The target is a PadR-family transcriptional regulator from Actinomycetes. Its site combines helical surfaces, rich in leucine, valine and alanine, with neighbouring loops. The binder is an 83-residue minibinder. Every structure and binding effect described here is computed, not measured.

Target sequence: MREFQRGVIRVHVLHHAEEEEIHGAWMTEELARHGYRISPGTLYPTLHRLEADGLLTSRQVVVDGRTRRLYRATDAGRAALAEDRAALAELAREVLGPHRSQWPRHGSTPADDAAAPIGNSRTSGGRSSDSGSR

Starting binder: NRRERREELEREARELFVRINSQLGIFFRRLQRMERRLRASGRFSPEEIERKVDRAARRFLRSLRPDLRRYLELERELRALAQ

Folding the sequences together gives this model.
Amino acid sequence: MREFQRGVIRVHVLHHAEEEEIHGAWMTEELARHGYRISPGTLYPTLHRLEADGLLTSRQVVVDGRTRRLYRATDAGRAALAEDRAALAELAREVLGPHRSQWPRHGSTPADDAAAPIGNSRTSGGRSSDSGSR
Amino acid sequence: NRRERREELEREARELFVRINSQLGIFFRRLQRMERRLRASGRFSPEEIERKVDRAARRFLRSLRPDLRRYLELERELRALAQ
């Protein structure tokens, strides 16, 4: 989970830094808009790691009398984001394939839920896009 | 015009990608919490917990089909415009 959460932060940062320079405070608000409330203690080390890995570059500027560090995606960062976009397209093809490929295709072949006692959800609708945004 | 159409589709595809990726992240956090709660309860074997988590993941992926379909449609349209 920690690795996956880092991947979501990476995607948002690179996505916006590809189009324009961004700064940490703005990125915090943007992540919150997508349901990712993140502390400065998590966001700024992530920005620094992306820069150390060569995916971002930065410069300091004065904005409204305050020094801010502005980040921009490098060519390597753009390539990494392109790989992430391609991976989503691969997932989409798996999920939507003609034979409805098993999900996950290389994950466990889960036993059916018949043995689950209480809490086994068979709710109609089946969509889980709700409460996940917290 | 063709340039305006391409730019509109690219913007939609970028926004859709971010939205789908965010939904995956939120859902995987929920799965991790679910697994931890089930394990802490002491009521289920590890195999039963795995099955419950897998079923939830399958339901979630099915709910993403409309967005995933639109994402692939955008990919095809953009490829056609780049010919």

## Round 1

Q: Could histidine in place of Tyr71 and phenylalanine in place of Leu72 tighten the binder's hold?

A: No, the predicted hold is far looser. Tyr71 originally hydrogen-bonds to the target's Arg85 backbone, while Leu72 rests against target Ala89, Ala92 and Arg93. The variant has no reliable placement, so neither mutation can be singled out.

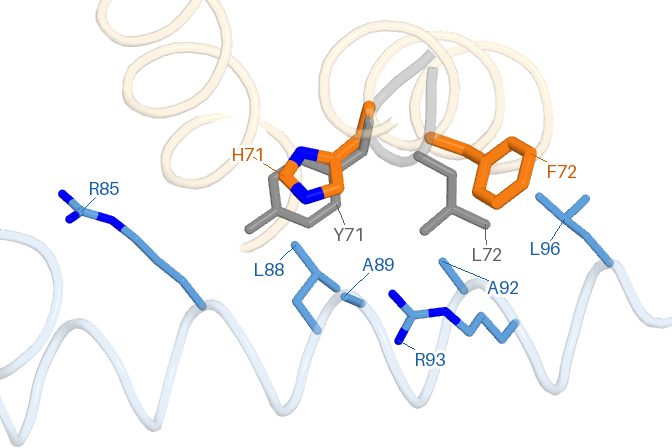
Histidine 71 and phenylalanine 72 overlaid on the earlier pose near target Arg85, Ala89 and Arg93, with old side chains gray, new ones orange and target residues blue. Here and below, any dashes link polar atoms that lie close in one sampled model; only those that persist from model to model count as bonds in the text.

## Round 2

Q: Would methionine in place of Arg14, isoleucine of Phe60, lysine of Leu61 and alanine of Arg65 improve the current lead?

A: No, a predicted setback. Lys61 adds contacts with target Val95 and Ser101, but Met14 forfeits the salt bridge to target Glu19, and Ala65 only grazes target Leu96.

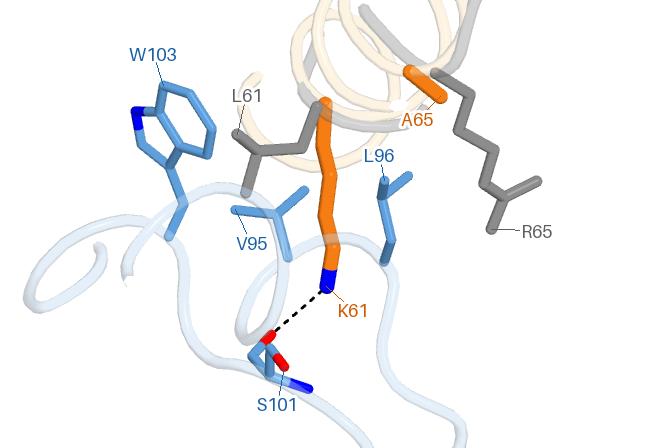
Lysine 61 and alanine 65 near target Val95, Leu96 and Trp103, with the old binder overlaid on the new pose.

## Round 3

Q: Is leucine in place of Val18, with phenylalanine in place of Leu68, affinity-enhancing, affinity-reducing or neutral?

A: Affinity-enhancing, by prediction, and both carry forward. Each larger side chain keeps its partners and reaches another: target His34 for Leu18, target Leu91 for Phe68. Burying more nonpolar surface probably helps.

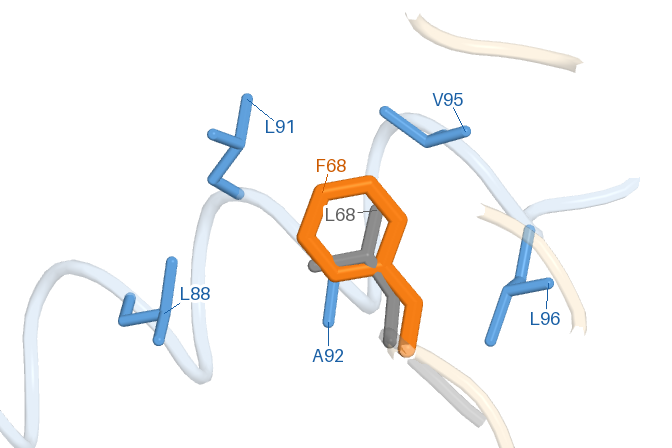
Phenylalanine 68 beside target Leu91, Ala92, Val95 and Leu96.

## Round 4

Q: Could lysine in place of Arg14, isoleucine of Asn21, aspartate of Gln32 and glutamine of Asp54 strengthen the grip?

A: Yes, the modelled grip is tighter, making this the current lead. Lys14 pairs with target Glu18 as well as Glu19. Ile21, nonpolar where asparagine is polar, adds target Val8 and Pro110 to Val11. Gln54 gains a hydrogen bond to the target's Trp103 backbone. Any of these may contribute.

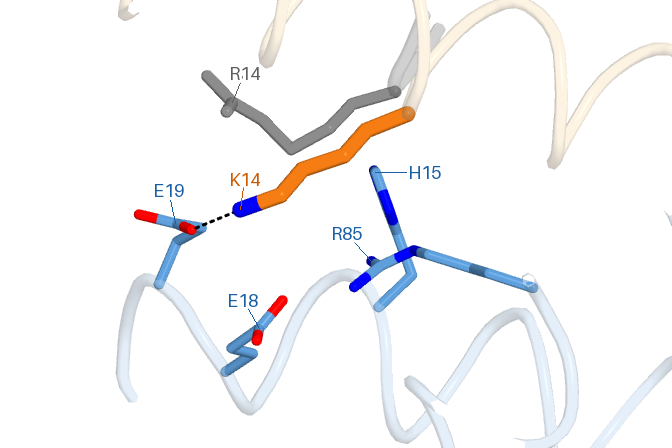
Lysine 14 near target Glu18, Glu19 and Arg85.

## Round 5

Q: Would leucine in place of Phe28 and isoleucine in place of Phe68 be an improvement?

A: No, a large predicted setback. Position 28 lets go of target Trp103, and position 68 of target Leu91 and Val95. Isoleucine branches near its backbone and may fit this patch poorly.

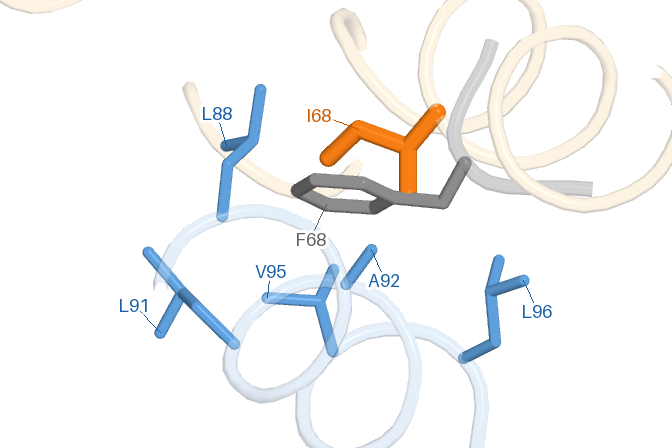
Isoleucine 68 near target Leu91, Ala92, Val95 and Leu96.

## Round 6

Q: How would you classify phenylalanine in place of Leu24, Asp32 and Arg58, with histidine in place of Tyr71?

A: Strongly affinity-reducing in the model. Phe24 settles against target Phe4 and Leu91, and Phe58 against target Trp103 and Pro104. However, His71 lacks tyrosine's bond to the target's Arg85 backbone, a loss the added packing may not repay.

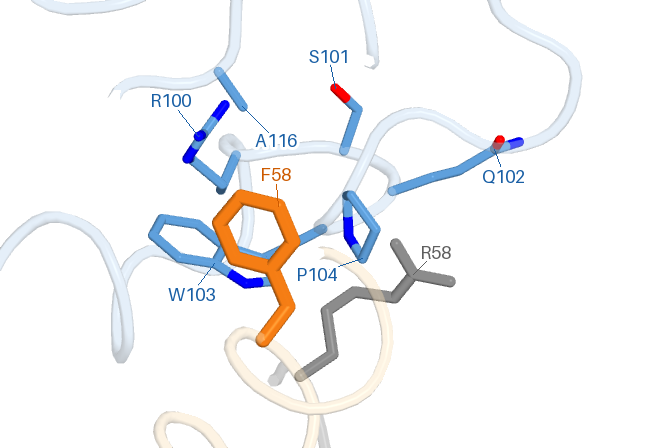
Phenylalanine 58 near target Arg100, Trp103 and Pro104.

## Round 7

Q: Could tryptophan in place of Gln54 and Leu72, leucine of Arg65 and lysine of Glu75 tighten the hold?

A: No, a much looser hold is expected, and no dependable pose emerges. Lys75 puts a positive charge where glutamate pairs with target Arg93, and the tryptophans may crowd the interface.

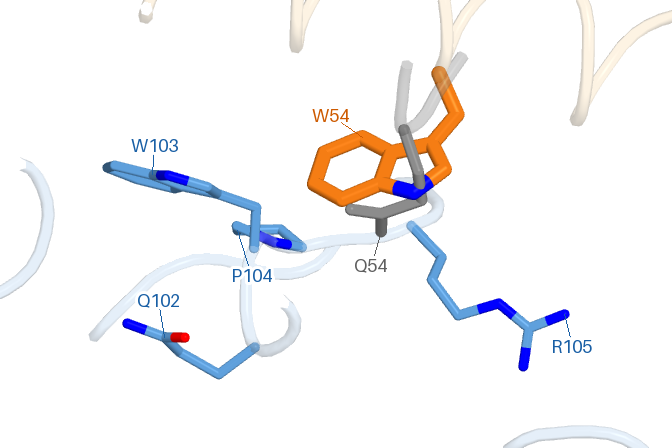
Tryptophan 54 near target Gln102, Trp103 and Arg105.

## Round 8

Q: Would serine in place of Phe17, glycine of Leu18, leucine of Gln54 and histidine of Tyr71 improve matters?

A: No, a severe predicted setback, with the binder's position uncertain. Glycine removes the side chain lying against target His12, His15 and His34, and tends to destabilize helices. The other three mutations also replace contacting residues, so the cause stays open.

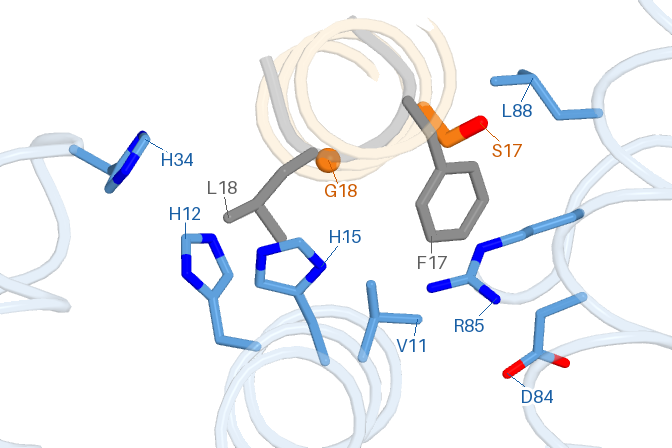
Serine 17 and glycine 18 overlaid on the earlier pose near target His12, His15 and Arg85.

## Round 9

Q: Does alanine in place of Arg55, with aspartate in place of Arg58, raise affinity, lower it or neither?

A: Neither, by prediction; the current lead stays. Neither arginine has a firm target contact. The shifted pose loses Gln54's bond to target Trp103 and Glu50's salt bridge to target Arg105, suggesting both are dispensable.

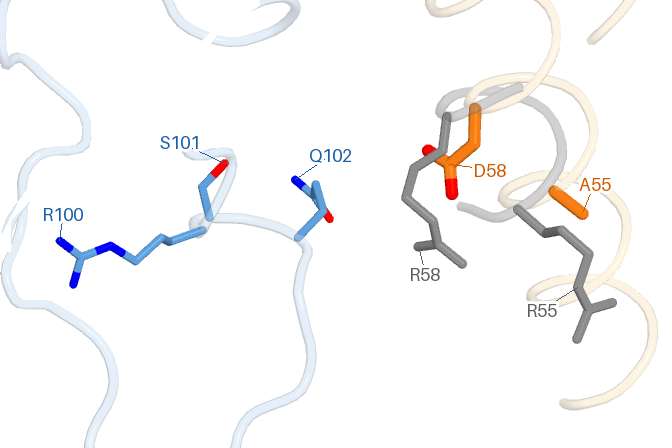
Aspartate 58 and alanine 55 with target Arg100, Ser101 and Gln102.

## Round 10

Q: Could lysine in place of Phe17, arginine of Leu24, tryptophan of Arg29 and phenylalanine of Leu61 give a firmer hold?

A: No, the computed hold is far weaker, with no trustworthy pose. Lys17 and Arg24 would bring charges close to target Leu88, and burying unpaired charge is a plausible cost.

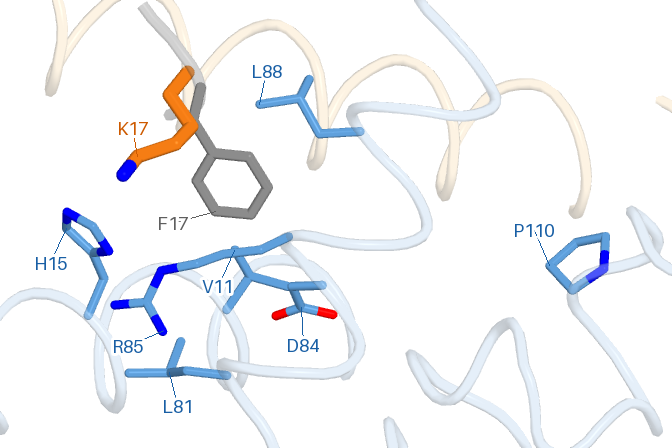
Lysine 17 near target Val11, Arg85 and Leu88.

## Round 11

Q: Would leucine in place of Phe17 and Gln54, tyrosine of Leu61 and methionine of Glu75 improve the current lead?

A: No, a major predicted setback. Leu17 keeps only target Val11 and Leu88, while positions 54 and 75 lose their polar links to target Trp103 and Arg93. Tyr61 adds target Pro104. These contacts leave the culprit unclear.

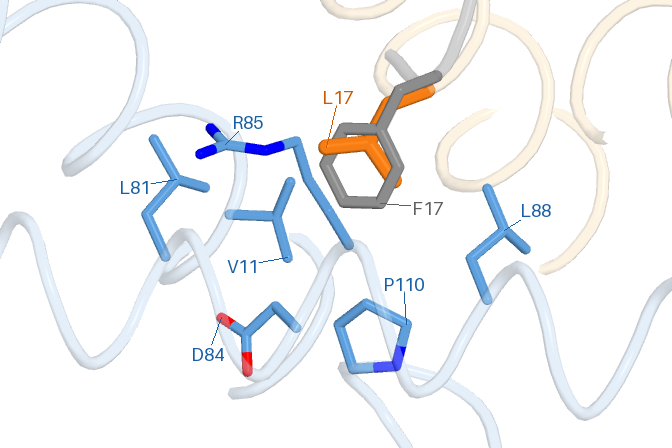
Leucine 17 near target Val11, Arg85 and Leu88.

## Round 12

Q: How would you classify serine in place of Phe17, threonine of Ser22, alanine of Arg33 and leucine of Phe68?

A: Predicted affinity-enhancing, and all four carry forward. Ser17 trades broad packing for a hydrogen bond to target Arg85. Thr22 keeps the bond to target His12 and adds packing against His34. Restored Leu68 gives up target Leu91 but retains Val95. Ser17 also appears in round 8, so its value cannot be judged apart from its companions.

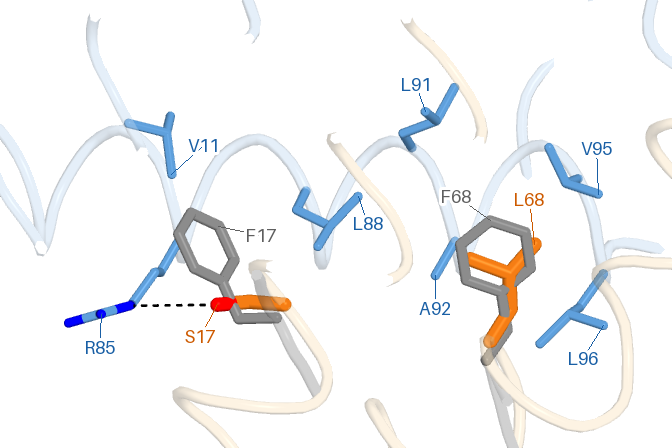
Leucine 68 and serine 17 with target Arg85, Ala92, Val95 and Leu96.

## Round 13

Q: Could histidine in place of Glu15, valine of Ile26, tyrosine of Phe28 and glutamine of Glu75 tighten the hold?

A: No, the predicted hold stays similar, and the current lead remains. Tyr28 keeps target Trp103 and adds Gln5, while Val26 keeps target Tyr36 but drops Gly35. Gln75 loses the salt bridge to target Arg93, which therefore seems optional.

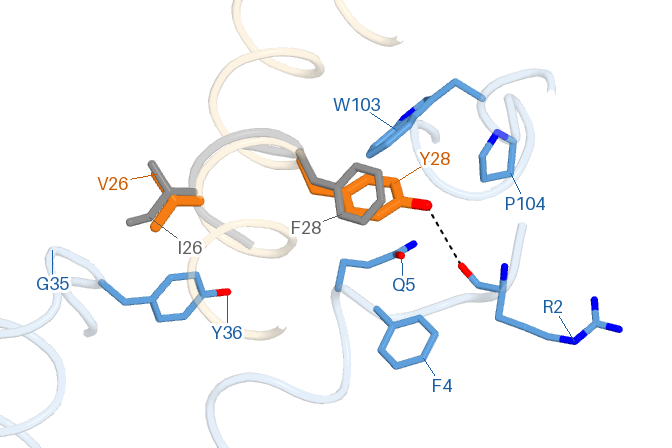
Tyrosine 28 and valine 26 with target Gln5, Tyr36 and Trp103.

## Round 14

Q: Would tyrosine in place of Leu24, proline of Asp32, histidine of Glu50 and lysine of Leu68 be an improvement?

A: No, a large modelled setback. Tyr24 gains packing on target Phe4 and Leu91, but binder positions 61, 65 and 68 all lose target Val95. Lysine probably suits that nonpolar patch badly, and proline may kink the first helix.

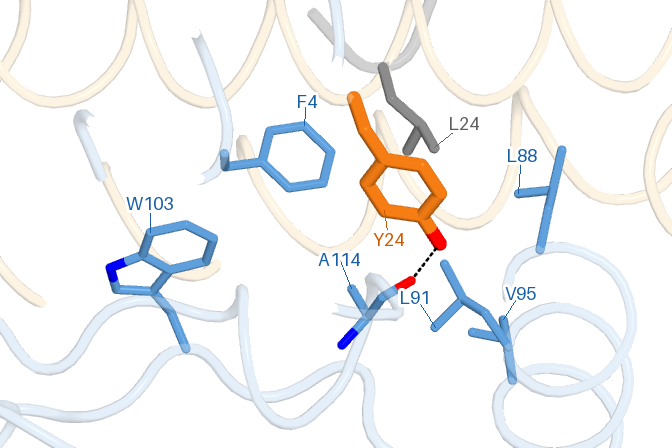
Tyrosine 24 near target Phe4, Leu88 and Leu91.

## Round 15

Q: How does affinity respond to alanine in place of Leu18 and Leu31, glutamine of Gly25 and lysine of Arg29?

A: It is predicted to fall sharply. Ala18 no longer reaches target Val11 or His12, and Lys29 leaves target Tyr36 and Arg37. Gln25 bonds to the target's Gly7 and Val8 backbone, but its bulk may displace the helix.

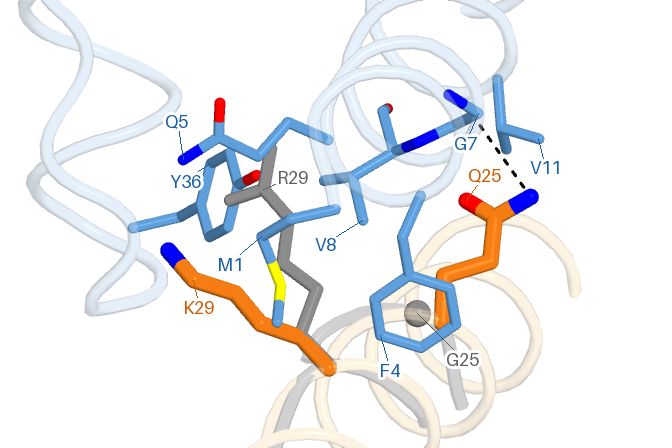
Lysine 29 and glutamine 25 near target Phe4, Val8 and Tyr36, with the old binder overlaid on the new pose.

## Round 16

Q: Could alanine in place of Lys14, tyrosine of Phe28, aspartate of Arg36 and serine of Tyr71 strengthen the grip?

A: No, a looser grip is expected. Tyr28 still meets target Trp103. The likelier costs are Ala14, which loses the salt bridge to target Glu18, and Ser71, too short to reach target Arg85, Leu88 and Ala89.

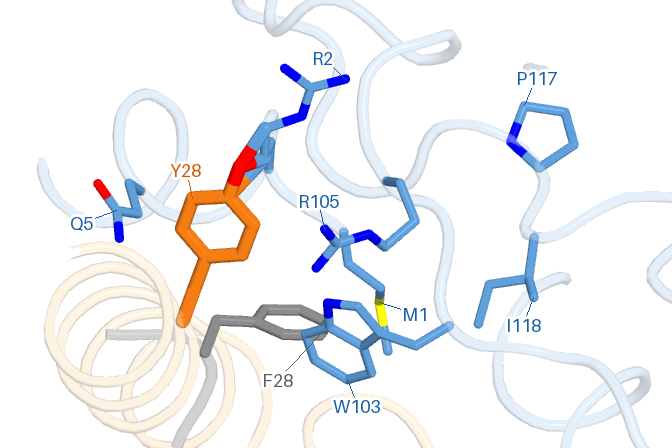
Tyrosine 28 near target Gln5, Trp103 and Arg105.

## Round 17

Q: Would tyrosine in place of Lys14, methionine of Arg69, phenylalanine of Tyr71 and aspartate of Glu75 improve the current lead?

A: No, a large predicted setback. Met69 and Asp75 keep their partners, target Leu96 and Arg93. Tyr14 swaps the bridge to target Glu18 for a hydrogen bond to Arg85. Phe71 still packs but lacks the hydroxyl that bonds to the target's backbone, which may matter.

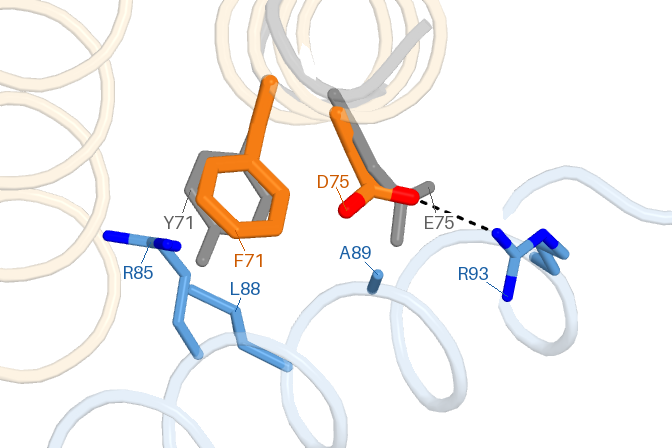
Phenylalanine 71 and aspartate 75 with target Arg85, Leu88 and Arg93.

## What the target wants

The best design comes from round 12 and inherits mutations from rounds 3 and 4. It has a confidently modelled interface and is predicted to bind far better than the start.

Final binder: NRRERREELEREAKELSLRIITQLGIFFRRLDAMERRLRASGRFSPEEIERKVQRAARRFLRSLRPDLRRYLELERELRALAQ

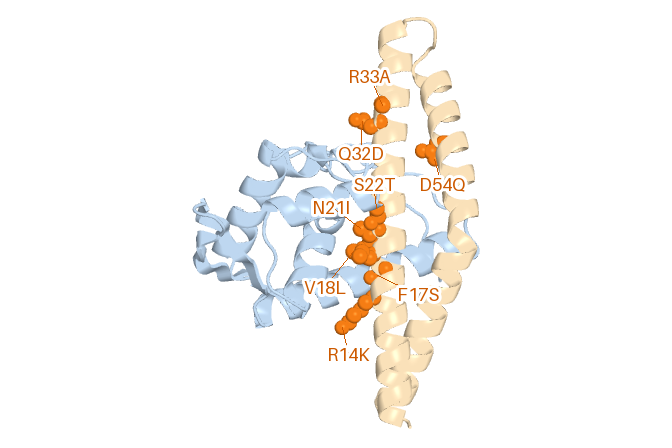
The final complex, with the target pale blue, the binder pale orange and side chains differing from the start as orange spheres.

Since mutations always arrive in groups, preferences at single positions are inferences. On the binder's first helix, the predictions favor lysine at 14 facing the target's glutamates, nonpolar Leu18 and Ile21 around target Val11, and a small hydroxyl at 22 for target His12. An aromatic ring at 28 suits target Trp103, while position 17 can accept serine.

On the second helix, they favor leucine or phenylalanine at 68 against target Ala92, Val95 and Leu96, flanked by Leu61 and Leu72. Tyr71 offers both packing and a bond to the target's Arg85 backbone, and every variant replacing it fares worse. The predictions discourage shrinking position 18, enlarging 24 or 72, and placing charge against the target's nonpolar patches.